# Design review: a helical minibinder against a tRNA methyltransferase

## The starting design and how it sits

The starting design is a 65-residue minibinder that lays two helices against a mostly helical surface. Its target is tRNA (cytidine(56)-2'-O)-methyltransferase from unclassified Candidatus Micrarchaeota, or possibly one domain of it.

Target sequence: MVVAVARLGHRSKRDKRLSTHCALIARAFGAERMVYFGEKDAVLEASVRGVVSRWGGSFEIEHGNSWKRLFNEEKKRGTKIVHLTMYGLPYKRVLQSVKGKRLLVVIGSKKVPRGIYGEANYNCSITNQPHSEAGALAVFLEGLGLQSRFRGAKLRLKPSARGKRFTTKYK

Starting design: QDLEELFEAFEELFQKFDASFEEFEEALEEFIKRGDEEAYEEVDDAYIDLYGEWLRAFKEIFESY

Predicted complex (target, then binder):
């Protein structure tokens, strides 16, 4: 199963922390990449790449110019688009329907344009109450049961010149 | 309910991270600008203090879920 995440409506000053949480969650659960849309944010990209280089894996972060173009390209590959929204159908039903498929999980924007609902294959809710985007993403991705792999990790528990300093700091 | 506890654990994790993020961001911006070894070591220390804790805490949340 191959999963990517799309986060819409990124604002560098307001959403950098939230988009960071979403990227780390996507990586932790074995998504291959996150594409974010809105303002380009070099600090977000550098910070996430720094996590990958230190703790391993092949997770990628990209800035996209058009989410409609990404959706169309993914649909041509047979990817199912899952839009996480509190106005959607219960996520447990969607999890059953998407098993074994390529997915693009779409999150983010305080005001979702109507076209996104029509472009998605599934509009999916975690609960019928407001929740954080990052938390909703985590619950959905955990439910998919993806396998994560962090080859090339530099900062696990193994000593290095910096690791000796770590060991002191972790005490 | 389990989901409510899970979201509360996420919120605590995110708030703790967010409280320290500005110092990390300053170190990262300095490294991007200069690229020297002193800036790299400061960024590397900040990664461990902030992101290392995030990763460890996040894993523990799901080990107990």
């Amino acid at each position: 199963m191959v999963v990517a995440v799309a986060r819409l409506g990124h604002r560098s000053k307001r959403d950098k922390r939230l988009s960071t949480h979403c990227a780390l969650i996507a990586r932790a659960f074995g998504a291959e990449r996150m594409v974010y849309f809105g303002e380009k944010d070099a600090v977000l990209e550098a910070s996430v790449r720094g996590v990958v280089s230190r703790w391993g894996g092949s997770f990628e972060i990209e800035h996209g110019n058009s989410w409609k173009r990404l959706f169309n390209e993914e649909k041509k590959r047979g990817t199912k688009i899952v839009h996480l929204t509190m106005y959607g159908l219960p996520y447990k039903r969607v999890l059953q329907s998407v098993k074994g498929k390529r997915l693009l999980v779409v999150i983010g924007s305080k005001k979702v344009p109507r076209g996104i609902y029509g472009e998605a294959n599934y509009n999916c809710s975690i609960t019928n109450q407001p929740h954080s985007e990052a938390g909703a993403l985590a619950v959905f991705l955990e439910g998919l049961g993806l396998q994560s792999r962090f080859r090339g990790a530099k900062l696990r528990l193994k000593p290095s010149a910096r690791g000796k300093r770590f060991t002191t700091k972790y005490k | 309910q389990d989901l409510e506890e899970l979201f509360e654990a996420f919120e605590e994790l995110f708030q703790k991270f967010d409280a320290s993020f500005e110092e990390f961001e300053e170190a990262l911006e300095e490294f991007i600008k200069r690229g020297d070894e002193e800036a790299y070591e400061e960024v590397d220390d900040a990664y461990i203090d902030l992101y290392g804790e995030w990763l460890r805490a996040f894993k523990e949340i799901f080990e107990s879920y």

Target residues are labelled as such throughout, and all others belong to the binder. Helix 1 runs from Leu3 and Phe7, which rest on target Val139, to Glu25 and Glu29, which meet target Val43. Helix 2 presents an aromatic stripe of Tyr47, Tyr51, Trp54, Phe58 and Phe62.

All structures and effects on binding here are computed rather than measured, with each verdict resting on how a structure prediction model rates the interface. Each trial alters the incumbent, the best design so far.

## The contacts around target Lys16 and Arg17

Trial 1 makes Phe21Gln/Glu22Lys/Asp45Asn. Phe21 lies against target Lys16 and Arg17, Glu22 grazes that arginine, and Asp45 has no steady partner. The variant is far inferior by the score, and the starting design remains the incumbent. No reliable pose emerges, so new contacts cannot be read. Losing a ring and adding positive charge beside two basic residues may both hurt.

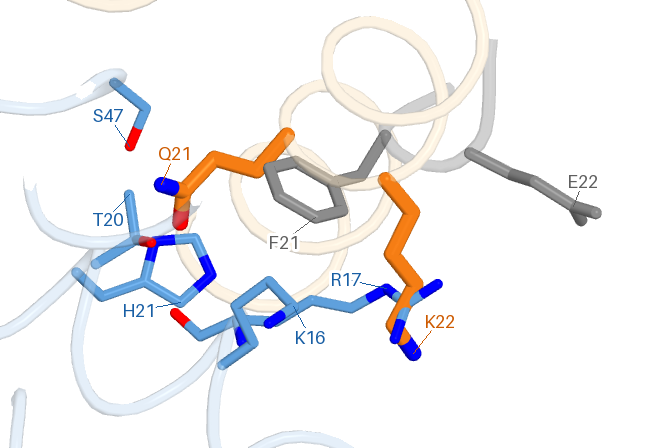
Phe21Gln/Glu22Lys overlaid on the incumbent's pose near target Lys16 and Arg17, with old side chains gray, new ones orange and target residues blue. The close-ups each come from a single predicted structure, whose polar contacts are dashed; only those that persist from model to model count as bonds in the text.

Trial 2, Glu22Lys/Lys59Leu, changes the glutamate beside target Arg17 and a lysine with no lasting contact. It is predicted to weaken binding greatly. The binder cannot be placed with confidence, and repulsion between Lys22 and the arginine is one possible cause.

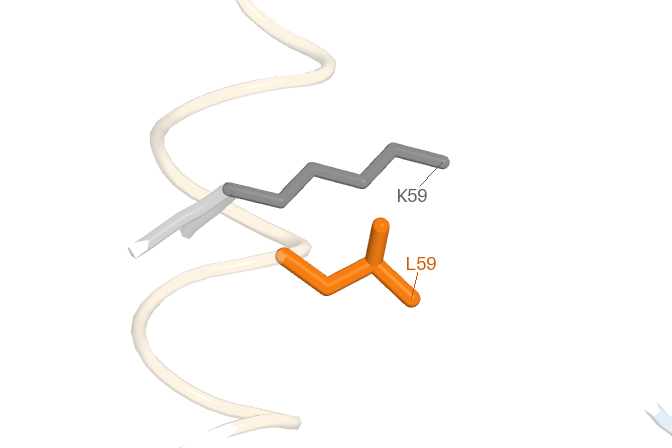
Lys59Leu overlaid on the incumbent's pose, with no target residue near enough to draw.

## The aromatic face

In trial 3, Phe14Leu/Tyr40Phe/Tyr47Arg, Phe14 starts against target His21, Ile25 and Ala134, while Tyr40 skims target Arg54. Tyr47 hydrogen-bonds to the backbone of target Ala46 and Ser47 and lies along that helix as far as target Trp55. Predicted binding weakens sharply. The pose is uncertain, perhaps because Arg47 trades a well-seated ring for a positive charge beside target Arg54.

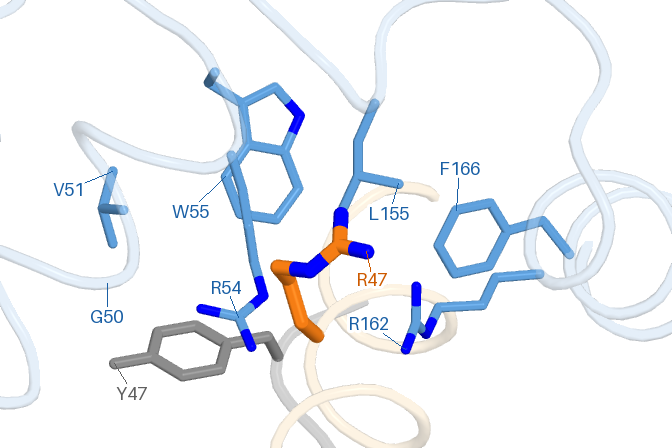
Tyr47Arg overlaid near target Gly50, Val51, Arg54 and Trp55.

Trial 4 brings Phe7Ser/Phe14Thr/Ile48Met. Phe7 nestles among target Ile126, His131, Gly135, Ala136 and Val139, Phe14 covers target His21 and Ile25, and Ile48 meets target Leu155. By the score, the result is much inferior. It has no dependable pose, and two small polar side chains probably cannot cover the surface that the rings bury.

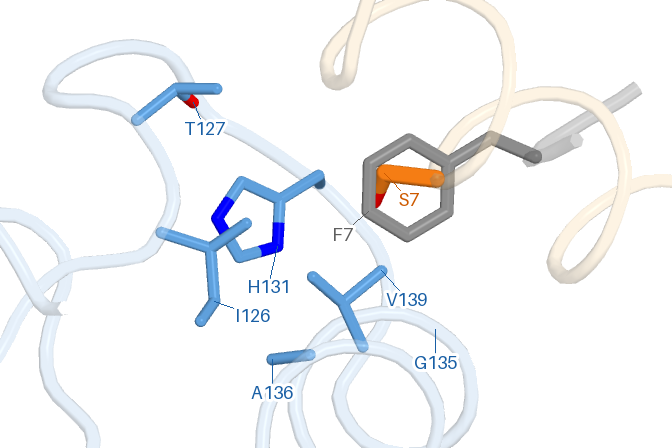
Phe7Ser among target Ile126, His131, Gly135, Ala136 and Val139.

Trial 5 is Tyr40Ser/Gly52Met/Phe62Tyr. Tyr40 and Gly52 brush target Arg54 and Trp55 respectively, and Phe62 sits against target Phe29, Ala138 and Glu142. A large weakening of binding is predicted, with the placement unresolved. Crowding at position 52 or a poorly accommodated hydroxyl at 62 could be responsible.

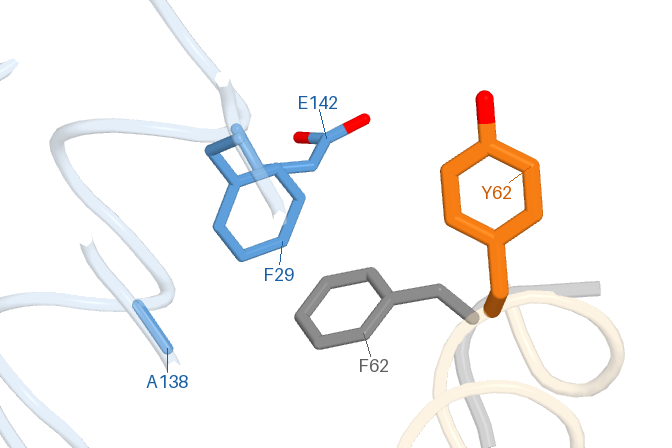
Phe62Tyr overlaid beside target Phe29, Ala138 and Glu142.

## Helix 1 along target Lys16, His21 and Val43

Trial 6, Glu22Lys/Glu29Asp, alters the glutamates that graze target Arg17 and rest on target Val43. This pair is far inferior by the score and gives no trustworthy pose. The charge reversal is again suspect, though the shorter reach of aspartate may also matter.

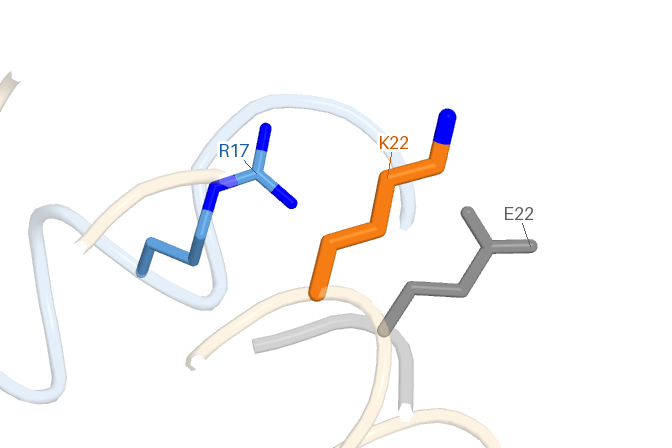
Glu22Lys beside target Arg17.

Trial 7 makes Phe21Gln/Arg56Gln, replacing the ring on target Lys16 and Arg17 and an arginine with no steady contact. Binding is predicted to be much weaker, and the pose is unsettled. The lost ring seems the likelier cause, since it can cover the nonpolar stems of basic side chains.

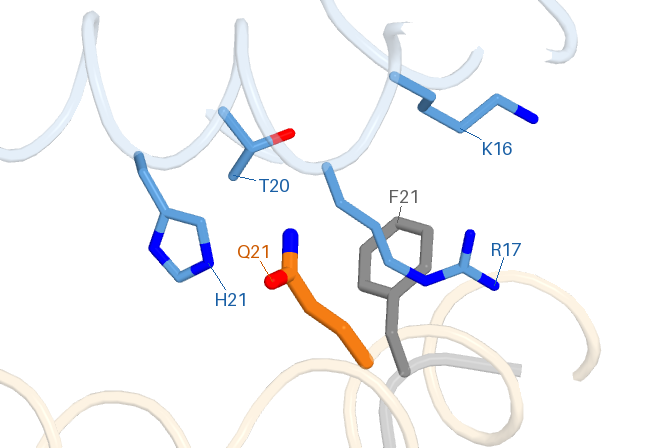
Phe21Gln near target Lys16, Arg17, Thr20 and His21.

Trial 8, Phe21Gln/Phe62Met, removes that same ring and the one against target Phe29, Ala138 and Glu142. The score rates it far inferior. Without a reliable pose the changes cannot be separated, although Phe21Gln is shared with trials 1 and 7.

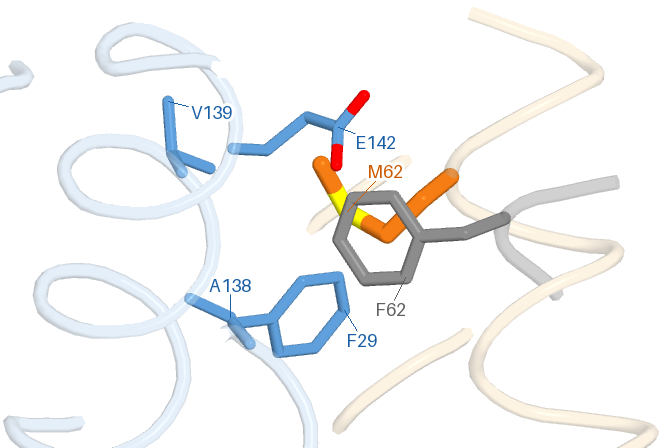
Phe62Met beside target Phe29, Ala138, Val139 and Glu142.

Trial 9 introduces Asp18Asn/Glu25Phe. Asp18 touches target Arg17 and hydrogen-bonds to target His21, while Glu25 forms a salt bridge with target Lys16 and meets target Val43. The changes are predicted to weaken binding severely. No clear pose results, plausibly because two acids are taken away from a basic patch.

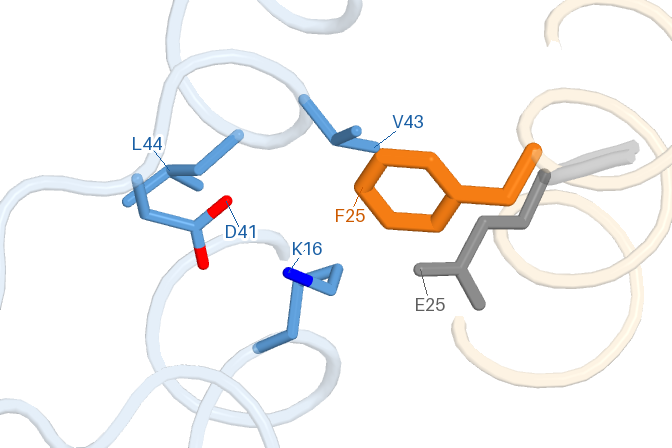
Glu25Phe overlaid near target Lys16, Asp41, Val43 and Leu44.

In trial 10, Phe17Tyr/Leu55Arg, the original phenylalanine touches target Thr20 and His21, and the leucine leans on target Trp55. The variant is greatly inferior by the score. Its position is uncertain, but burying a hydroxyl or a charge at these contacts could be costly.

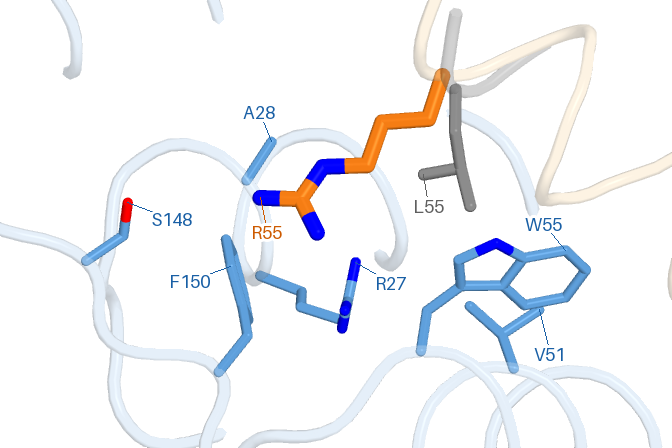
Leu55Arg overlaid near target Arg27, Ala28, Trp55 and Phe150.

## Helix 2 along target Arg54 and Leu24

Trial 11 makes Val43Thr/Asp45Gly/Asp49Gly. Val43 only just reaches target Arg54, and neither aspartate has a steady partner. Computed binding weakens greatly, so the starting design is still the incumbent. None of the new residues holds a target contact. Elsewhere, Phe17 loses target Thr20 and His21 and Phe10 loses target Ala138, while Leu3 and Phe7 gain target Thr127 and Phe21 gains target His21. The glycines may loosen helix 2, since a residue can support the fold without touching the target.

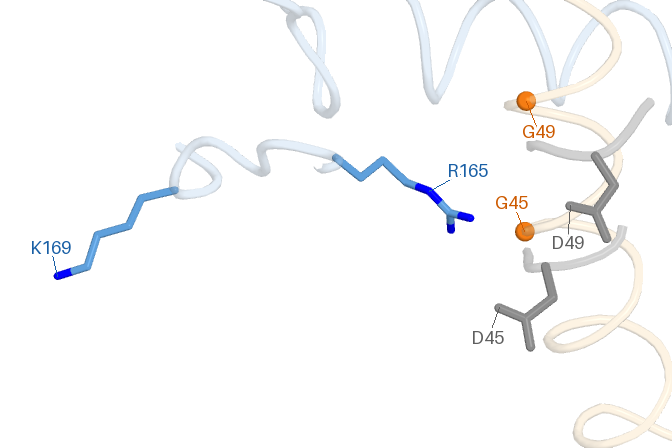
Asp45Gly/Asp49Gly with target Arg165 and Lys169.

Trial 12 is Asp44Leu/Asp45Asn/Tyr51Leu. Asp44 forms a salt bridge with target Arg54, and Asp45 is unengaged. Tyr51 lies among target Thr20, Leu24, Val51 and Trp55 and hydrogen-bonds to target Ser47. The combination is predicted to strengthen binding, and all three changes enter the incumbent.

The pose shifts. Asn45 now hydrogen-bonds to target Arg54, Leu44 grazes target Ala46 and Ser47, and Leu51 keeps target Thr20, Leu24 and Val51. Asp18 gains a salt bridge with target Arg17 and Phe21 reaches target His21, while Phe14 trades target His21 and Ile25 for target Ser132 and Phe10 leaves target Ala138. A smaller hydrophobic side chain at 51 may let the helices settle differently, though no change is tested alone.

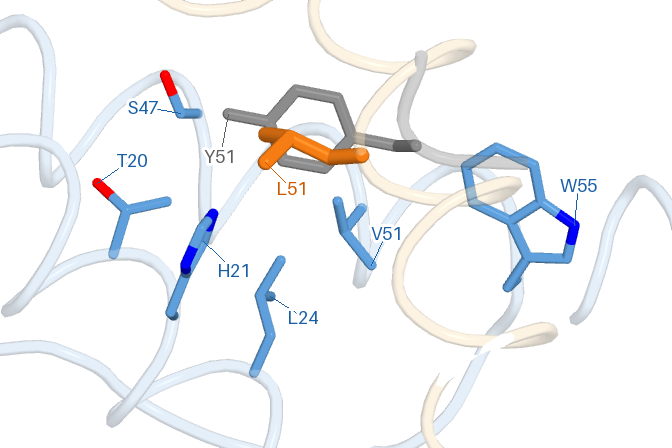
Tyr51Leu among target Thr20, Leu24, Ser47, Val51 and Trp55.

Trial 13 applies Glu25Asn/Leu51Asn/Phe62Leu. In the new incumbent, Glu25 forms a salt bridge with target Arg17, Leu51 meets target Thr20, Leu24 and Val51, and Phe62 touches target Phe29, Ala138, Val139 and Glu142. The result is far inferior by the score, with no credible pose. A lost charge pair and an amide in a largely nonpolar site are both plausible reasons.

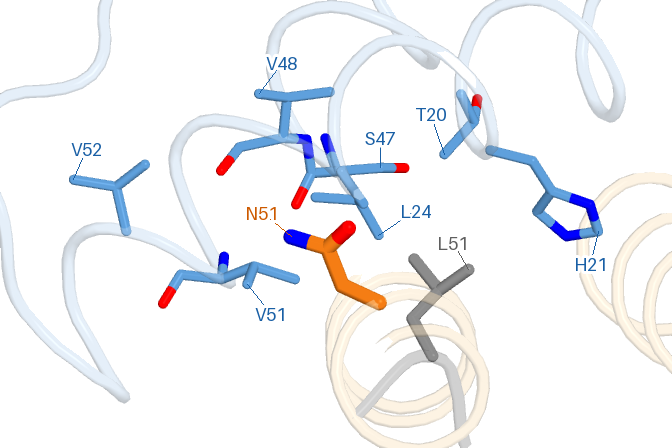
Leu51Asn overlaid near target Thr20, Leu24 and Val51.

## The surfaces around target Phe29 and Gly135

Trial 14 combines Lys59Leu/Phe62Met. Lys59 lightly touches target Ala28, and Phe62 occupies the site between target Phe29 and Glu142. This design is superior by the score and becomes the incumbent. Both new residues reach target Phe29 and Phe150, and Met62 retains target Ala138 and Glu142. Meanwhile Phe7, Leu55 and Phe58 lose target Val139, Ala28 and Phe29 respectively.

Extending the hydrophobic contact to target Phe150 probably outweighs those losses. Each change also appears in an inferior variant, in trial 2 or 8, which suggests that its partner there is at fault, or that the benefit needs both changes or the shifted pose.

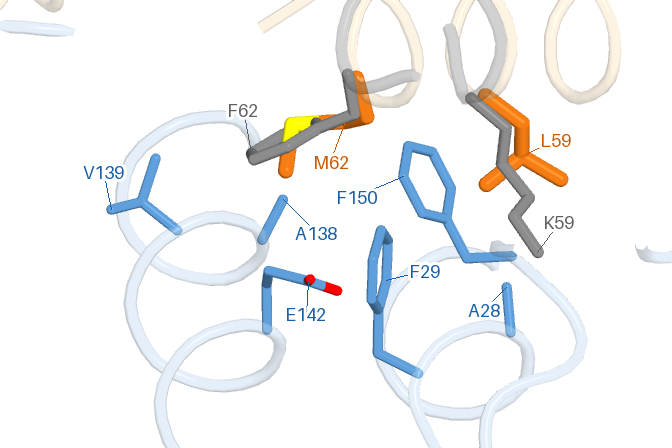
Lys59Leu/Phe62Met near target Ala28, Phe29, Ala138, Glu142 and Phe150.

Trial 15 makes Phe7Tyr/Glu22Ile/Leu51Lys. Phe7 contacts target Ile126, His131, Gly135 and Ala136, Glu22 skims target Arg17, and Leu51 rests on target Thr20, Leu24 and Val51. The prediction is much weaker binding and an undetermined pose. Like asparagine, lysine may be too polar for position 51, although the other changes could contribute.

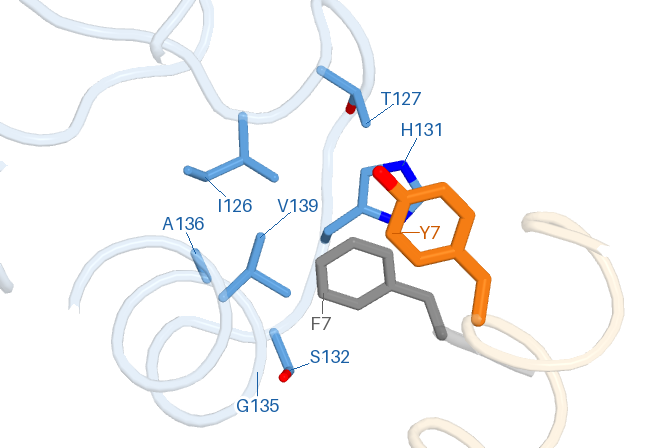
Phe7Tyr overlaid near target Ile126, His131, Gly135 and Ala136.

Trial 16, Phe10Gln/Phe21Gln/Arg56Gln, replaces a ring on target Gly135, a ring on target Arg17 and His21, and an unengaged arginine. It proves far inferior by the score and cannot be docked reliably. Glutamine is probably a poor substitute for these flat nonpolar surfaces.

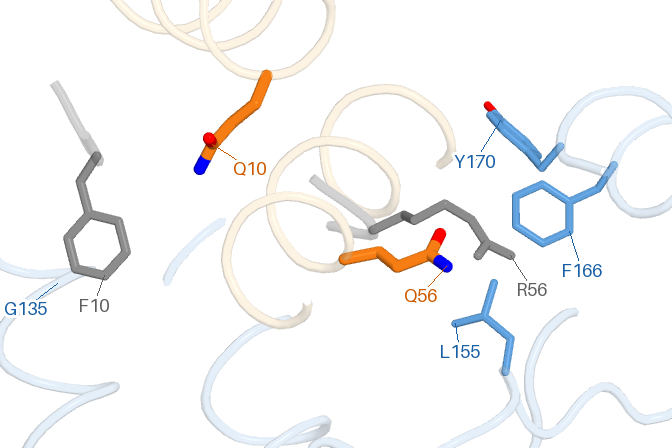
Phe10Gln/Arg56Gln overlaid with target Gly135, Leu155, Phe166 and Tyr170.

## The rings and acids of helix 1

Trial 17 applies Glu22Lys/Glu29Asp to the current incumbent, where Glu22 still grazes target Arg17 and Glu29 now forms a salt bridge with target Lys16. Once more the pair is predicted to weaken binding greatly. No firm pose appears, but the basic patch may repel the lysine and lie beyond the shorter acid's easy reach.

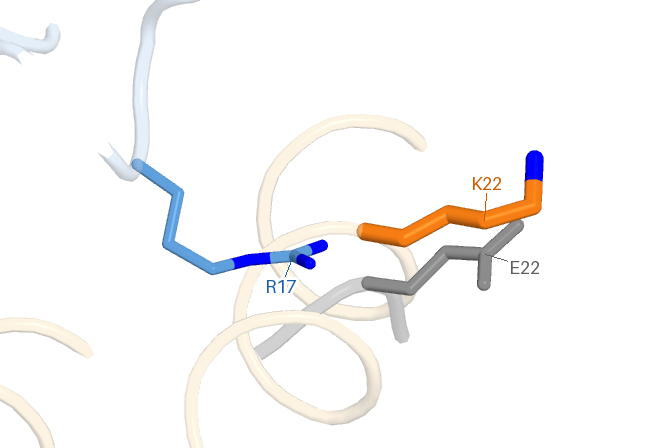
Glu22Lys overlaid beside target Arg17.

Trial 18 is Phe21Gln/Tyr65Phe. Phe21 lies on target Arg17 and His21, while the terminal Tyr65 just brushes target Tyr91. By the score it is much inferior, and its placement is unclear. The terminal change is chemically mild, so suspicion again falls on Phe21Gln.

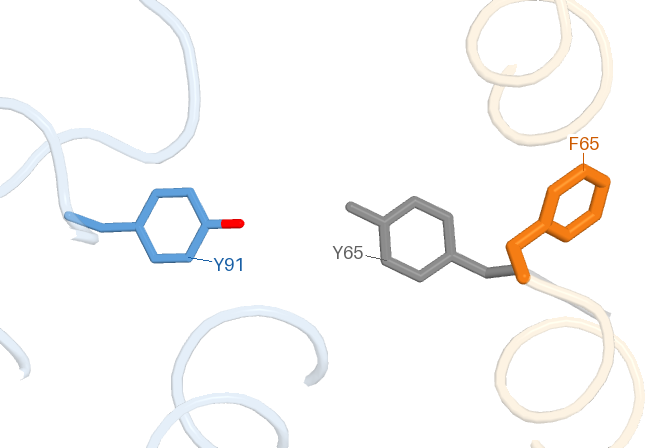
Tyr65Phe overlaid beside target Tyr91.

Trial 19 makes Phe10Gln/Glu29Asp/Arg56Gln. Phe10 covers target Gly135, Glu29 pairs with target Lys16, and Arg56 has no lasting contact. Predicted binding is far weaker, and the incumbent stands. With no dependable pose, lost ring packing and a strained salt bridge are only candidates, and an indirect role for Arg56 remains possible.

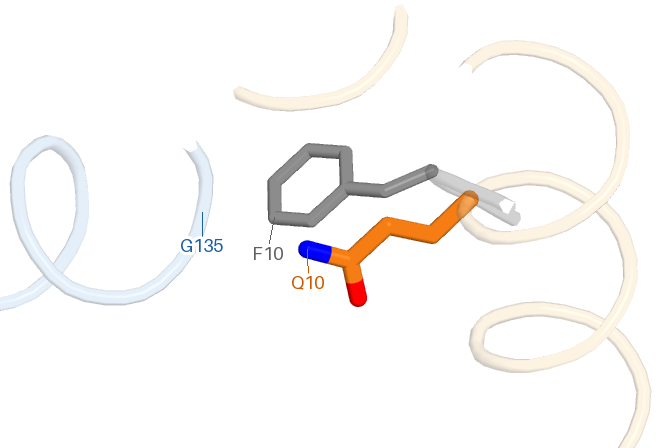
Phe10Gln overlaid beside target Gly135.

## The whole interface

The best design comes from trial 14 and carries Asp44Leu/Asp45Asn/Tyr51Leu/Lys59Leu/Phe62Met. It is far superior to the start by the score, and its interface is predicted with confidence.

Final design: QDLEELFEAFEELFQKFDASFEEFEEALEEFIKRGDEEAYEEVLNAYIDLLGEWLRAFLEIMESY

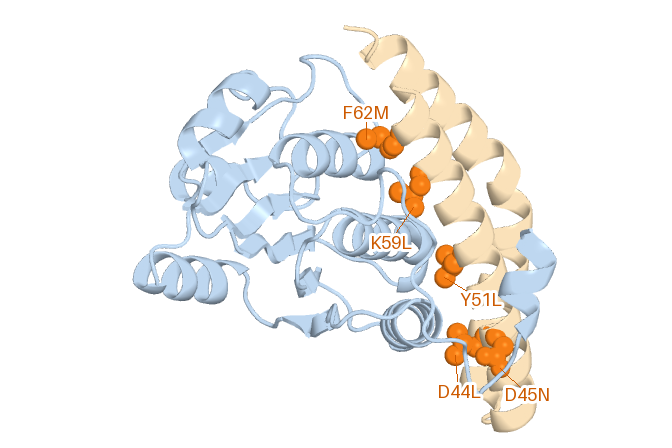
The final complex, with the target pale blue, the binder pale orange and side chains that differ from the start as orange spheres.

## What this target wants

On helix 1, the predictions favor aromatic rings at 7, 10 and 14 against the target stretch from Ile126 to Ala136, and Phe21 against target Arg17 and His21. They also favor acids facing the basic patch, with Asp18 and Glu25 pairing with target Arg17, and Glu29 with target Lys16.

On helix 2, they favor a continuous hydrophobic face. Leu44, Tyr47 and Ile48 follow the target helix from Ala46 to Arg54. Leu51, Trp54, Leu55 and Phe58 cover the area around target Leu24 and Ile25, and Leu59 and Met62 extend the face to target Phe29 and Phe150. At its edge, Asn45 and Asp49 supply polar partners for target Arg54.

The predictions disfavor designs with lysine at 22, glutamine at 10 or 21, polar replacements at 7 or 51, arginine at 47 or 55, a lost acid at 25, a shorter one at 29, or added glycines in helix 2. Every trial combines changes, so these cautions are inferences, and the best supported are the recurring ones against Phe21Gln and Glu22Lys.